Biochemist: The target is pyrrolidone-carboxylate peptidase from Bacillus amyloliquefaciens, which removes pyroglutamate from peptide N-termini. The site is mostly loops, with a few strand and helix residues.

The target sequence: MEKKVLLTGFDPFGGETVNPSWEAVKRLNGAAEGPASIVSEQVPTVFYKSLAVLREAIKKHQPDIIICVGQAGGRMQITPERVAINLNEARIPDNEGNQPVGEDISQGGPAAYWTGLPIKRIVEEIKKEGIPAAVSYTAGTFVCNHLFYGLMDEISRHHPHIRGGFIHIPYIPEQTLQKSAPSLSLDHITKALKIAAVTAAVHEDDIETGGGELH

The starting 74-residue minibinder: SDEDADDDADDDADIEQYFVNNPEEIEELRALLRFAQKKKAKTSDPKELRLLNKLERIAKKVLEHAREQAEARQ

Structure prediction before any mutation:
């Protein structure tokens, strides 16, 4: 049974000329593997607007699964995020000068959302291919967490059948030529994200056919 | 998953190892702890409290482990 997987990546930020989250997911646009059929969209690195663009992508594509992808410079591993928190707290401005501090993402909304993705399985499948991965609890409070919380809030309110979450990726080597930081090749990042999409699609199908043993 | 008060010992070990491998993220974890404590003070929703209690427990455990590691190096 085919599942449509929407992947998102961010536009460049912080003086960088590329954002590996977009570079990786755009390579997967139109890809199909197992039950997964992938479509990709770019979102702006801009508070509020990133979520508005995501909502339009959901309307356009009608996906079954959504994986938003962003870069967490300094990490060594592919890191699916466990939890999104209801807080915008920016140490630096976004691409349009927004810098919210102490701001709830959703007024009166839940304090946090757990991911809807099978992130332990995703980590294990990525590691089987020799790519480092781990679950993270620290998505931050910048545009990435904003989009993650907003995604989960949108799903909870309007699309309870969609399963969604967020994956942070490290720098690519090209970004570390002038700084001492860990990196992972774009090829490995792209492969890991494809594995994440396939794993999320497969386990939803297995739950439907597994006879109710599960979660 | 279910909201039973299950033993997450294997998850806890994985999370502790994550922060051993990524010590620069300890300040993000402190920020998560402060957020959880502030929100717990303002909500009475049992589902939300269960989530916030888990976040607080995880953060406290990891921060205590990090403190013990720092003391052992001195």
């Amino acid at each position: 049974m085919e599942k449509k997987v929407l992947l998102t990546g961010f536009d460049p930020f912080g003086g960088e000329t590329v954002n590996p989250s977009w570079e990786a997911v755009k390579r997967l646009n139109g890809a199909a593997e197992g039950p997964a059929s992938i479509v990709s969209e770019q979102v702006p690195t801009v508070f509020y607007k990133s979520l508005a663009v995501l909502r339009e992508a959901i309307k356009k594509h009608q996906p079954d699964i959504i994986i938003c992808v962003g870069q967490a410079g300094g990490r060594m591993q592919i890191t699916p995020e466990r939890v999104a928190i209801n807080l915008n707290e920016a140490r630096i401005p976004d691409n349009e000068g927004n810098q919210p501090v102490g701001e709830d993402i959703s007024q009166g909304g839940p304090a946090a959302y757990w991911t809807g993705l099978p992130i332990k399985r995703i980590v294990e499948e990525i590691k089987k291919e020799g790519i480092p991965a781990a679950v993270s609890y620290t998505a931050g409070t910048f545009v990435c967490n904003h989009l993650f919380y907003g995604l989960m809030d949108e799903i909870s309110r309007h699309h309870p059948h969609i399963r969604g979450g967020f994956i942070h990726i490290p720098y690519i080597p090209e970004q570390t030529l002038q700084k001492s930081a860990p990196s992972l090749s774009l090829d490995h990042i792209t492969k890991a994200l494809k594995i994440a999409a396939v794993t999320a699609a497969v386990h939803e199908d297995d739950i439907e056919t597994g006879g109710g043993e599960l979660h | 998953s279910d909201e039973d008060a299950d033993d997450d010992a294997d998850d806890d070990a994985d999370i502790e190892q994550y922060f051993v491998n990524n010590p620069e993220e300890i300040e993000e974890l402190r920020a998560l702890l402060r957020f959880a404590q502030k929100k717990k003070a303002k909500t009475s929703d049992p589902k939300e409290l269960r989530l916030l209690n888990k976040l607080e427990r995880i953060a406290k455990k990891v921060l205590e482990h990090a403190r013990e590691q720092a003391e052992a190096r001195q």

Structural biologist: All structures and effects on binding here are computed predictions, not measurements. Each round mutates the best design so far, the template, and is judged against it.

Biochemist: Weaker or stronger: the binder with I58V?

Structural biologist: Weaker, by prediction. In helix 3, I58 rests against target Y137. Valine, one carbon shorter, keeps no steady contact, so reach probably matters. The template stays.

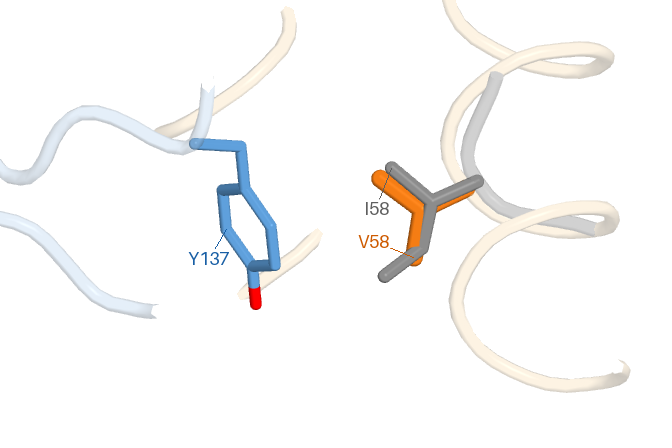
I58V beside target Y137, with the old side chain gray, the new one orange and target residues blue. Throughout, dashed lines are the polar contacts of just the one model drawn; only those that persist from model to model count as bonds in the text.

Biochemist: Does binding rise after E25W and L52I?

Structural biologist: No, it is predicted to fall. In helix 2, E25 forms a salt bridge with target R75 and a hydrogen bond to T138; tryptophan replaces these with packing. Binder position 52 touches target A111 either way. The lost charge pair is a plausible cause, though not isolated. Neither mutation is kept.

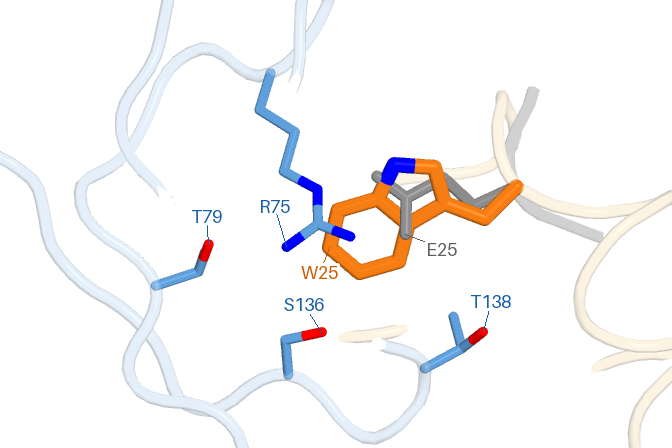
E25W with target R75, T79, S136 and T138.

Biochemist: Before I order F35S, does it hurt binding?

Structural biologist: Yes, predicted binding suffers badly. From helix 2, F35 lies across target I85, N86, L87 and A111. Small, polar serine only grazes I85 and L87, probably leaving this largely hydrophobic patch uncovered. F35 stays.

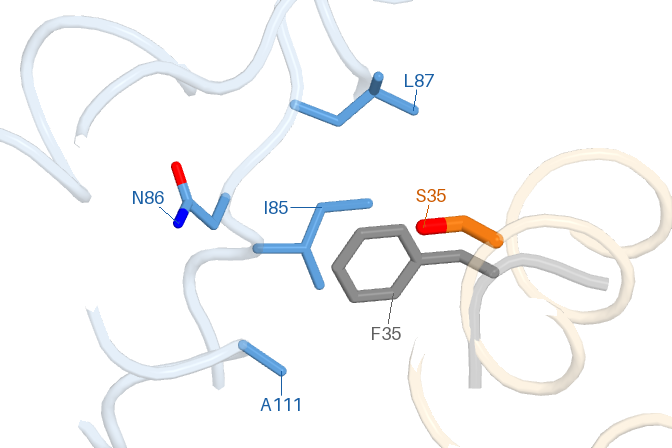
F35S with target I85, N86, L87 and A111.

Biochemist: Weaker or stronger with L32F and L51V?

Structural biologist: Weaker, as modelled. In helix 2, F32 adds target V83 to leucine's contact with I85. In helix 3, L51 sits against target A112 and W114, whereas valine merely brushes A112. This round cannot separate their effects, and both are dropped.

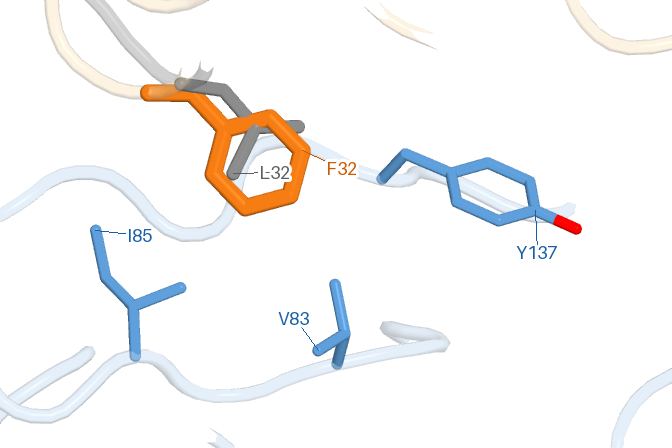
L32F with target V83, I85 and Y137.

Biochemist: Tell me whether binding rises after E25Q, E48Y and L55Q.

Structural biologist: No, predicted binding falls sharply. In the template, E25 pairs with target R75, E48 hydrogen-bonds to the backbone of target A111, and L55 covers target V83 and W114. The variant cannot be placed reliably, so its contacts offer no explanation. The template stands.

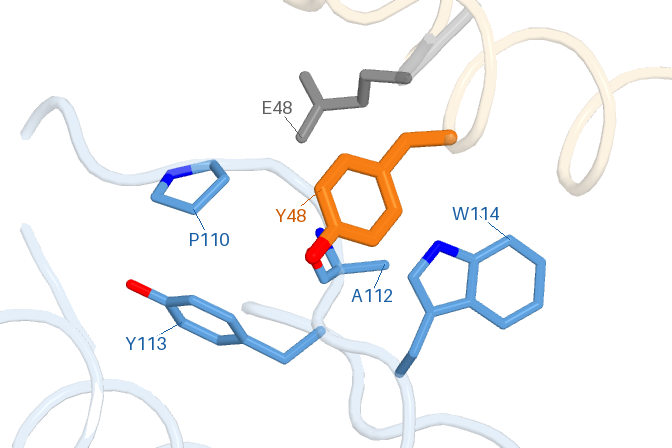
E48Y near target P110, A112, Y113 and W114, with the old binder overlaid on the new pose.

Biochemist: Before Y18H, L51Y and L55Y go on the order sheet, do they hurt?

Structural biologist: Yes, modelled binding suffers greatly. In the binder's loop, Y18 hydrogen-bonds to target R75 and touches A134 and S136; histidine retains only S136. Y51 keeps leucine's partners, but Y55 loses target W114. Two tyrosines may be too bulky here, though no mutation can be singled out. None carries forward.

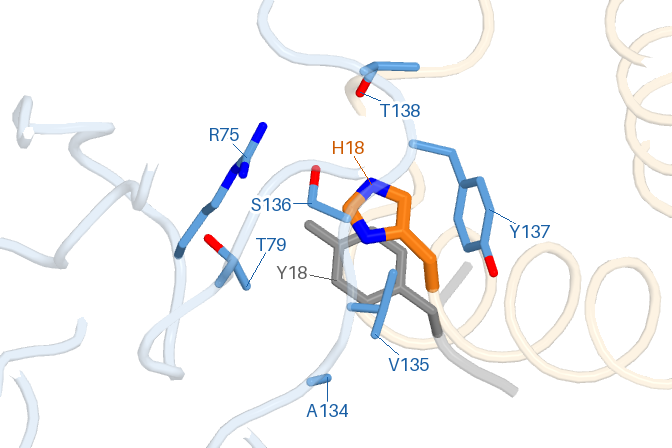
Y18H with nearby target residues, including R75, A134 and S136.

Biochemist: Weaker or stronger with L51F alone?

Structural biologist: Predicted weaker. Phenylalanine keeps target A112 and W114 and adds V83 and L214, but binder F35 loses target N86, and binder K39 loses target A111. The ring may nudge the neighbouring helix out of place. Leucine stays.

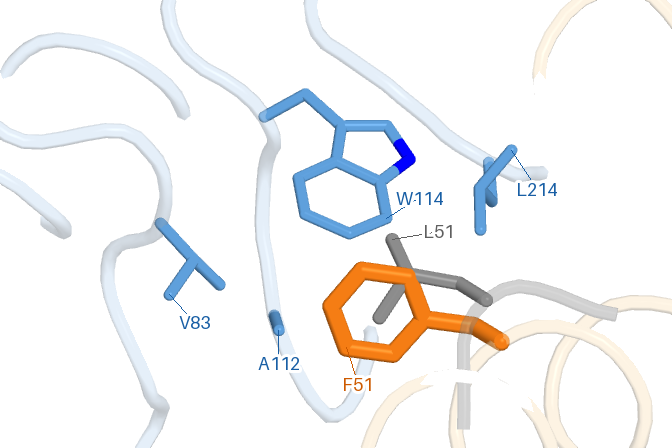
L51F with target V83, A112, W114 and L214.

Biochemist: Does binding rise when E25Q and E48V accompany L51F?

Structural biologist: No, it drops steeply in the prediction, with no trustworthy placement of the binder. Glutamine lacks the charge to pair with target R75, and valine's side chain cannot hydrogen-bond to target A111, which may compound the cost of L51F. The template is unchanged.

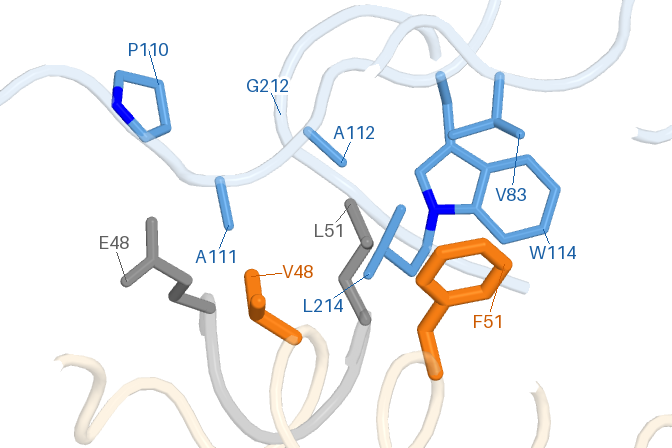
E48V and L51F with target residues including A111, A112 and W114.

Biochemist: Before I order L29Y, does it hurt?

Structural biologist: No, it is predicted to help greatly. In helix 2, L29 hardly reaches target T138. Tyrosine lies against target Y137 and T138 and hydrogen-bonds to their backbone, so a ring with a polar tip seems to suit this loop. The binder also shifts, its D11 trading a salt bridge with target K120 for a hydrogen bond to Y137. This becomes the template.

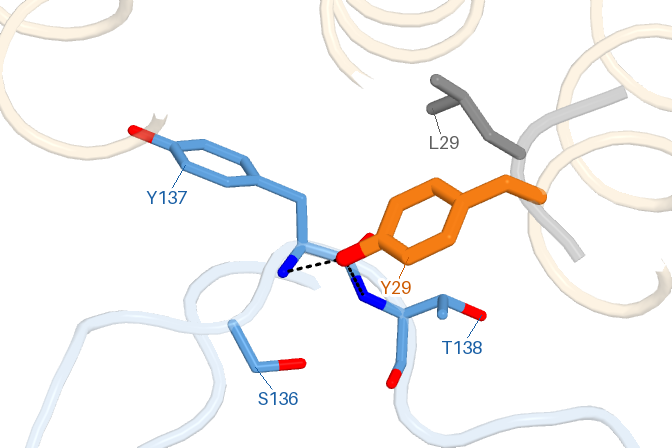
L29Y with target S136, Y137 and T138.

Biochemist: Weaker or stronger with D14N, F19I and E25D?

Structural biologist: Neither, by prediction. In helix 1, position 14 switches its hydrogen bond from target Y137 to the V135 backbone. Loop position 19 loses its backbone bond to target Q77, while D25 preserves the salt bridge with target R75. Small effects may cancel, and the template stays.

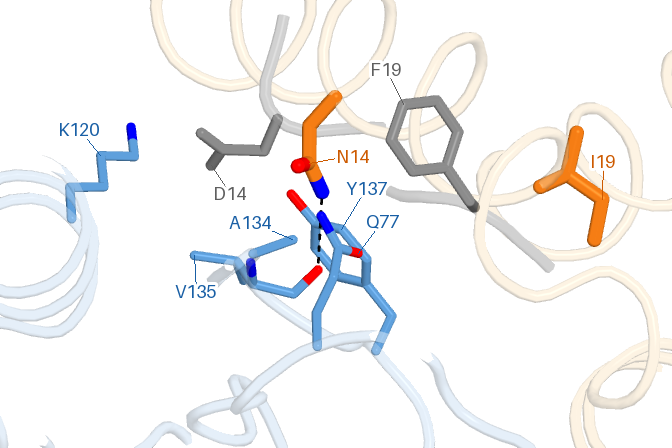
D14N and F19I with target residues including Q77, V135 and Y137.

Biochemist: Does binding rise after D10E and D14N?

Structural biologist: Yes, predicted binding rises slightly. N14 keeps aspartate's contact with target V135 and hydrogen bond to Y137, and now also packs against Y137. E10, also in helix 1, loses the salt bridge to target K120. The contacts don't clearly explain the gain, but both mutations join the template.

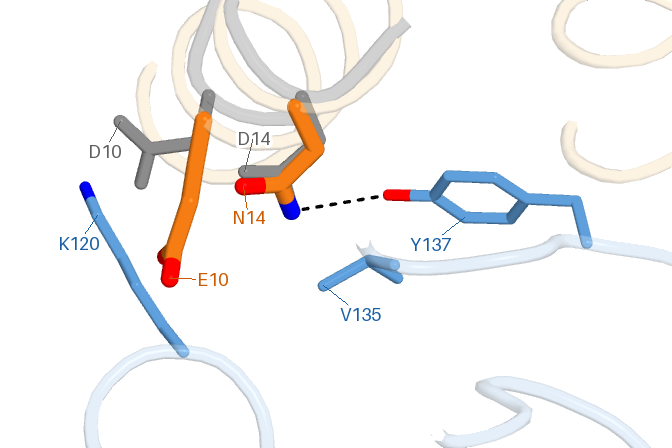
D14N and D10E with target K120, V135 and Y137.

Biochemist: Before I order D11Y, L32W and I58F, do they hurt?

Structural biologist: Yes, computed binding suffers severely. L32 touches just target I85, while tryptophan also reaches V83 and the loop from Y137 to G140. F58 still meets target Y137, but binder positions 11 and 14 lose their hydrogen bonds to it. Three larger side chains may crowd that tyrosine. All are dropped.

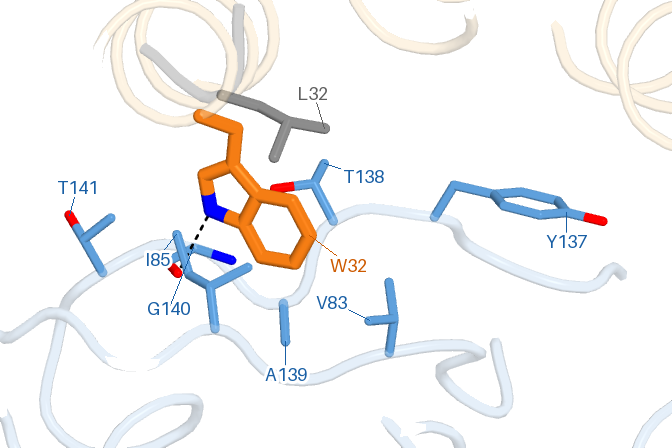
L32W with target V83, I85 and Y137 through T141.

Biochemist: Weaker or stronger with L51V alone?

Structural biologist: Neither, as modelled. Leucine here contacts target A111, A112 and W114, and valine only skims the last two. This position seems to tolerate shrinking better than growing, although L51F is judged on an earlier template. L51 remains.

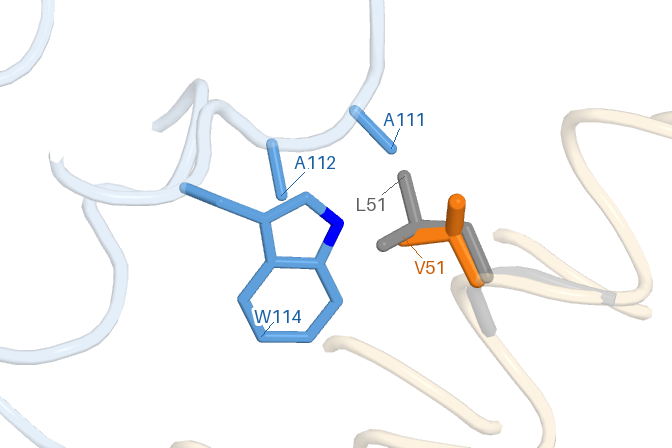
L51V with target A111, A112 and W114.

Biochemist: Tell me whether binding rises after Y18M, E28N and K54R.

Structural biologist: Yes, it is predicted to rise. Y18 packs against target T79 and A134 through S136, whereas methionine makes only glancing contacts. In helix 2, N28 exchanges glutamate's salt bridge with target R75 for a hydrogen bond to R91, keeping G140 and adding T138. In helix 3, R54 lies on target W114 as lysine does. Asparagine may fit these loops better, but the credit cannot be divided. All three enter the template.

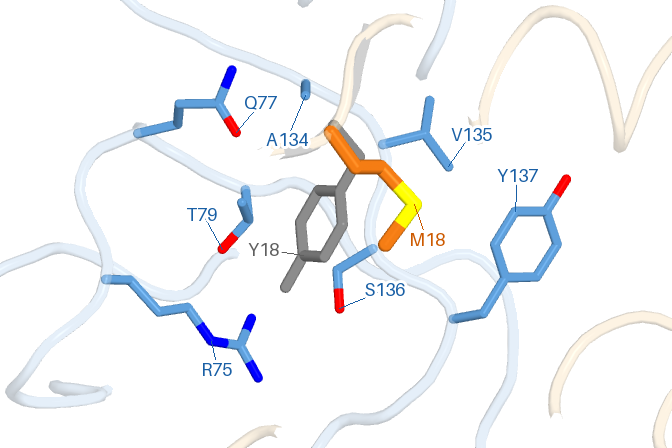
Y18M with target residues including Q77, T79 and A134 through Y137.

Biochemist: Before F19V goes on the order sheet, does it hurt?

Structural biologist: No, it is predicted to be essentially neutral. Both residues touch target M76 and Q77 and hydrogen-bond to Q77 through the binder's backbone, so the ring appears dispensable. The template keeps F19.

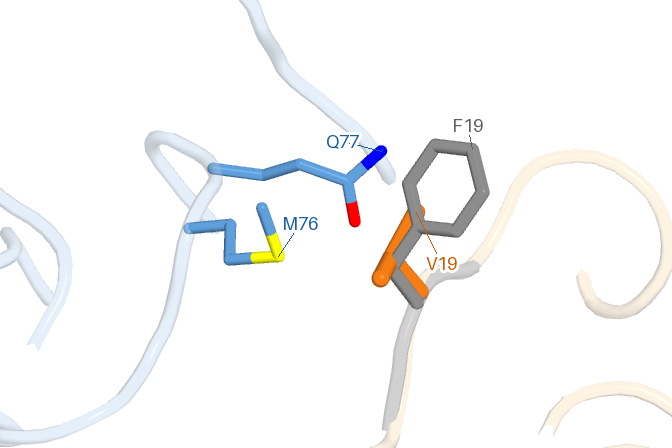
F19V with target M76 and Q77.

Biochemist: Which design ranks highest overall?

Structural biologist: The one carrying D10E, D14N, Y18M, E28N, L29Y and K54R. Its interface is modelled with confidence, and its predicted binding is far better than the starting design's.

Its sequence: SDEDADDDAEDDANIEQMFVNNPEEIENYRALLRFAQKKKAKTSDPKELRLLNRLERIAKKVLEHAREQAEARQ

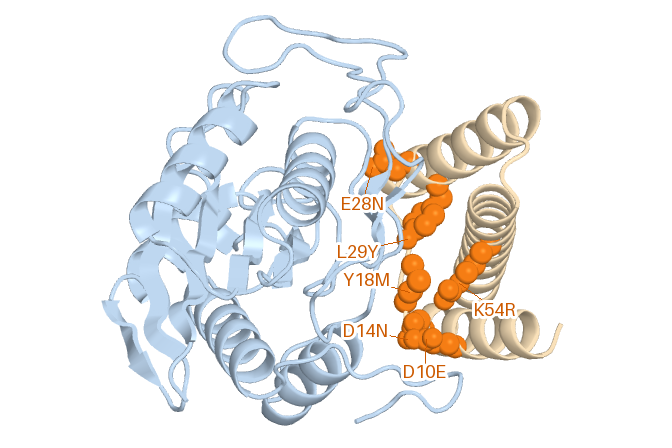
The whole final complex, target pale blue and binder pale orange, with side chains that differ from the start as orange spheres.

Biochemist: What does this target want from a binder?

Structural biologist: Most clearly, the predictions favor two aromatics on helix 2: tyrosine at 29, bonding to the backbone of target Y137 and T138, and phenylalanine at 35, covering the patch around target I85. They also prefer isoleucine to valine at 58, reaching target Y137.

On less direct evidence from combined mutations, they favor leucines at 32 and 55 against target I85, V83 and W114, an acid at 25 for target R75, glutamate at 48 for the backbone of target A111, and small polar residues at 11 and 14 that hydrogen-bond to target Y137.

Binder position 51 accepts leucine or valine, and 19 tolerates smaller hydrophobic residues. The predictions disfavor aromatics at 51, a small polar residue at 35, and piling bulk around target Y137. Extra contacts from one large side chain can come at the expense of its neighbours' fit.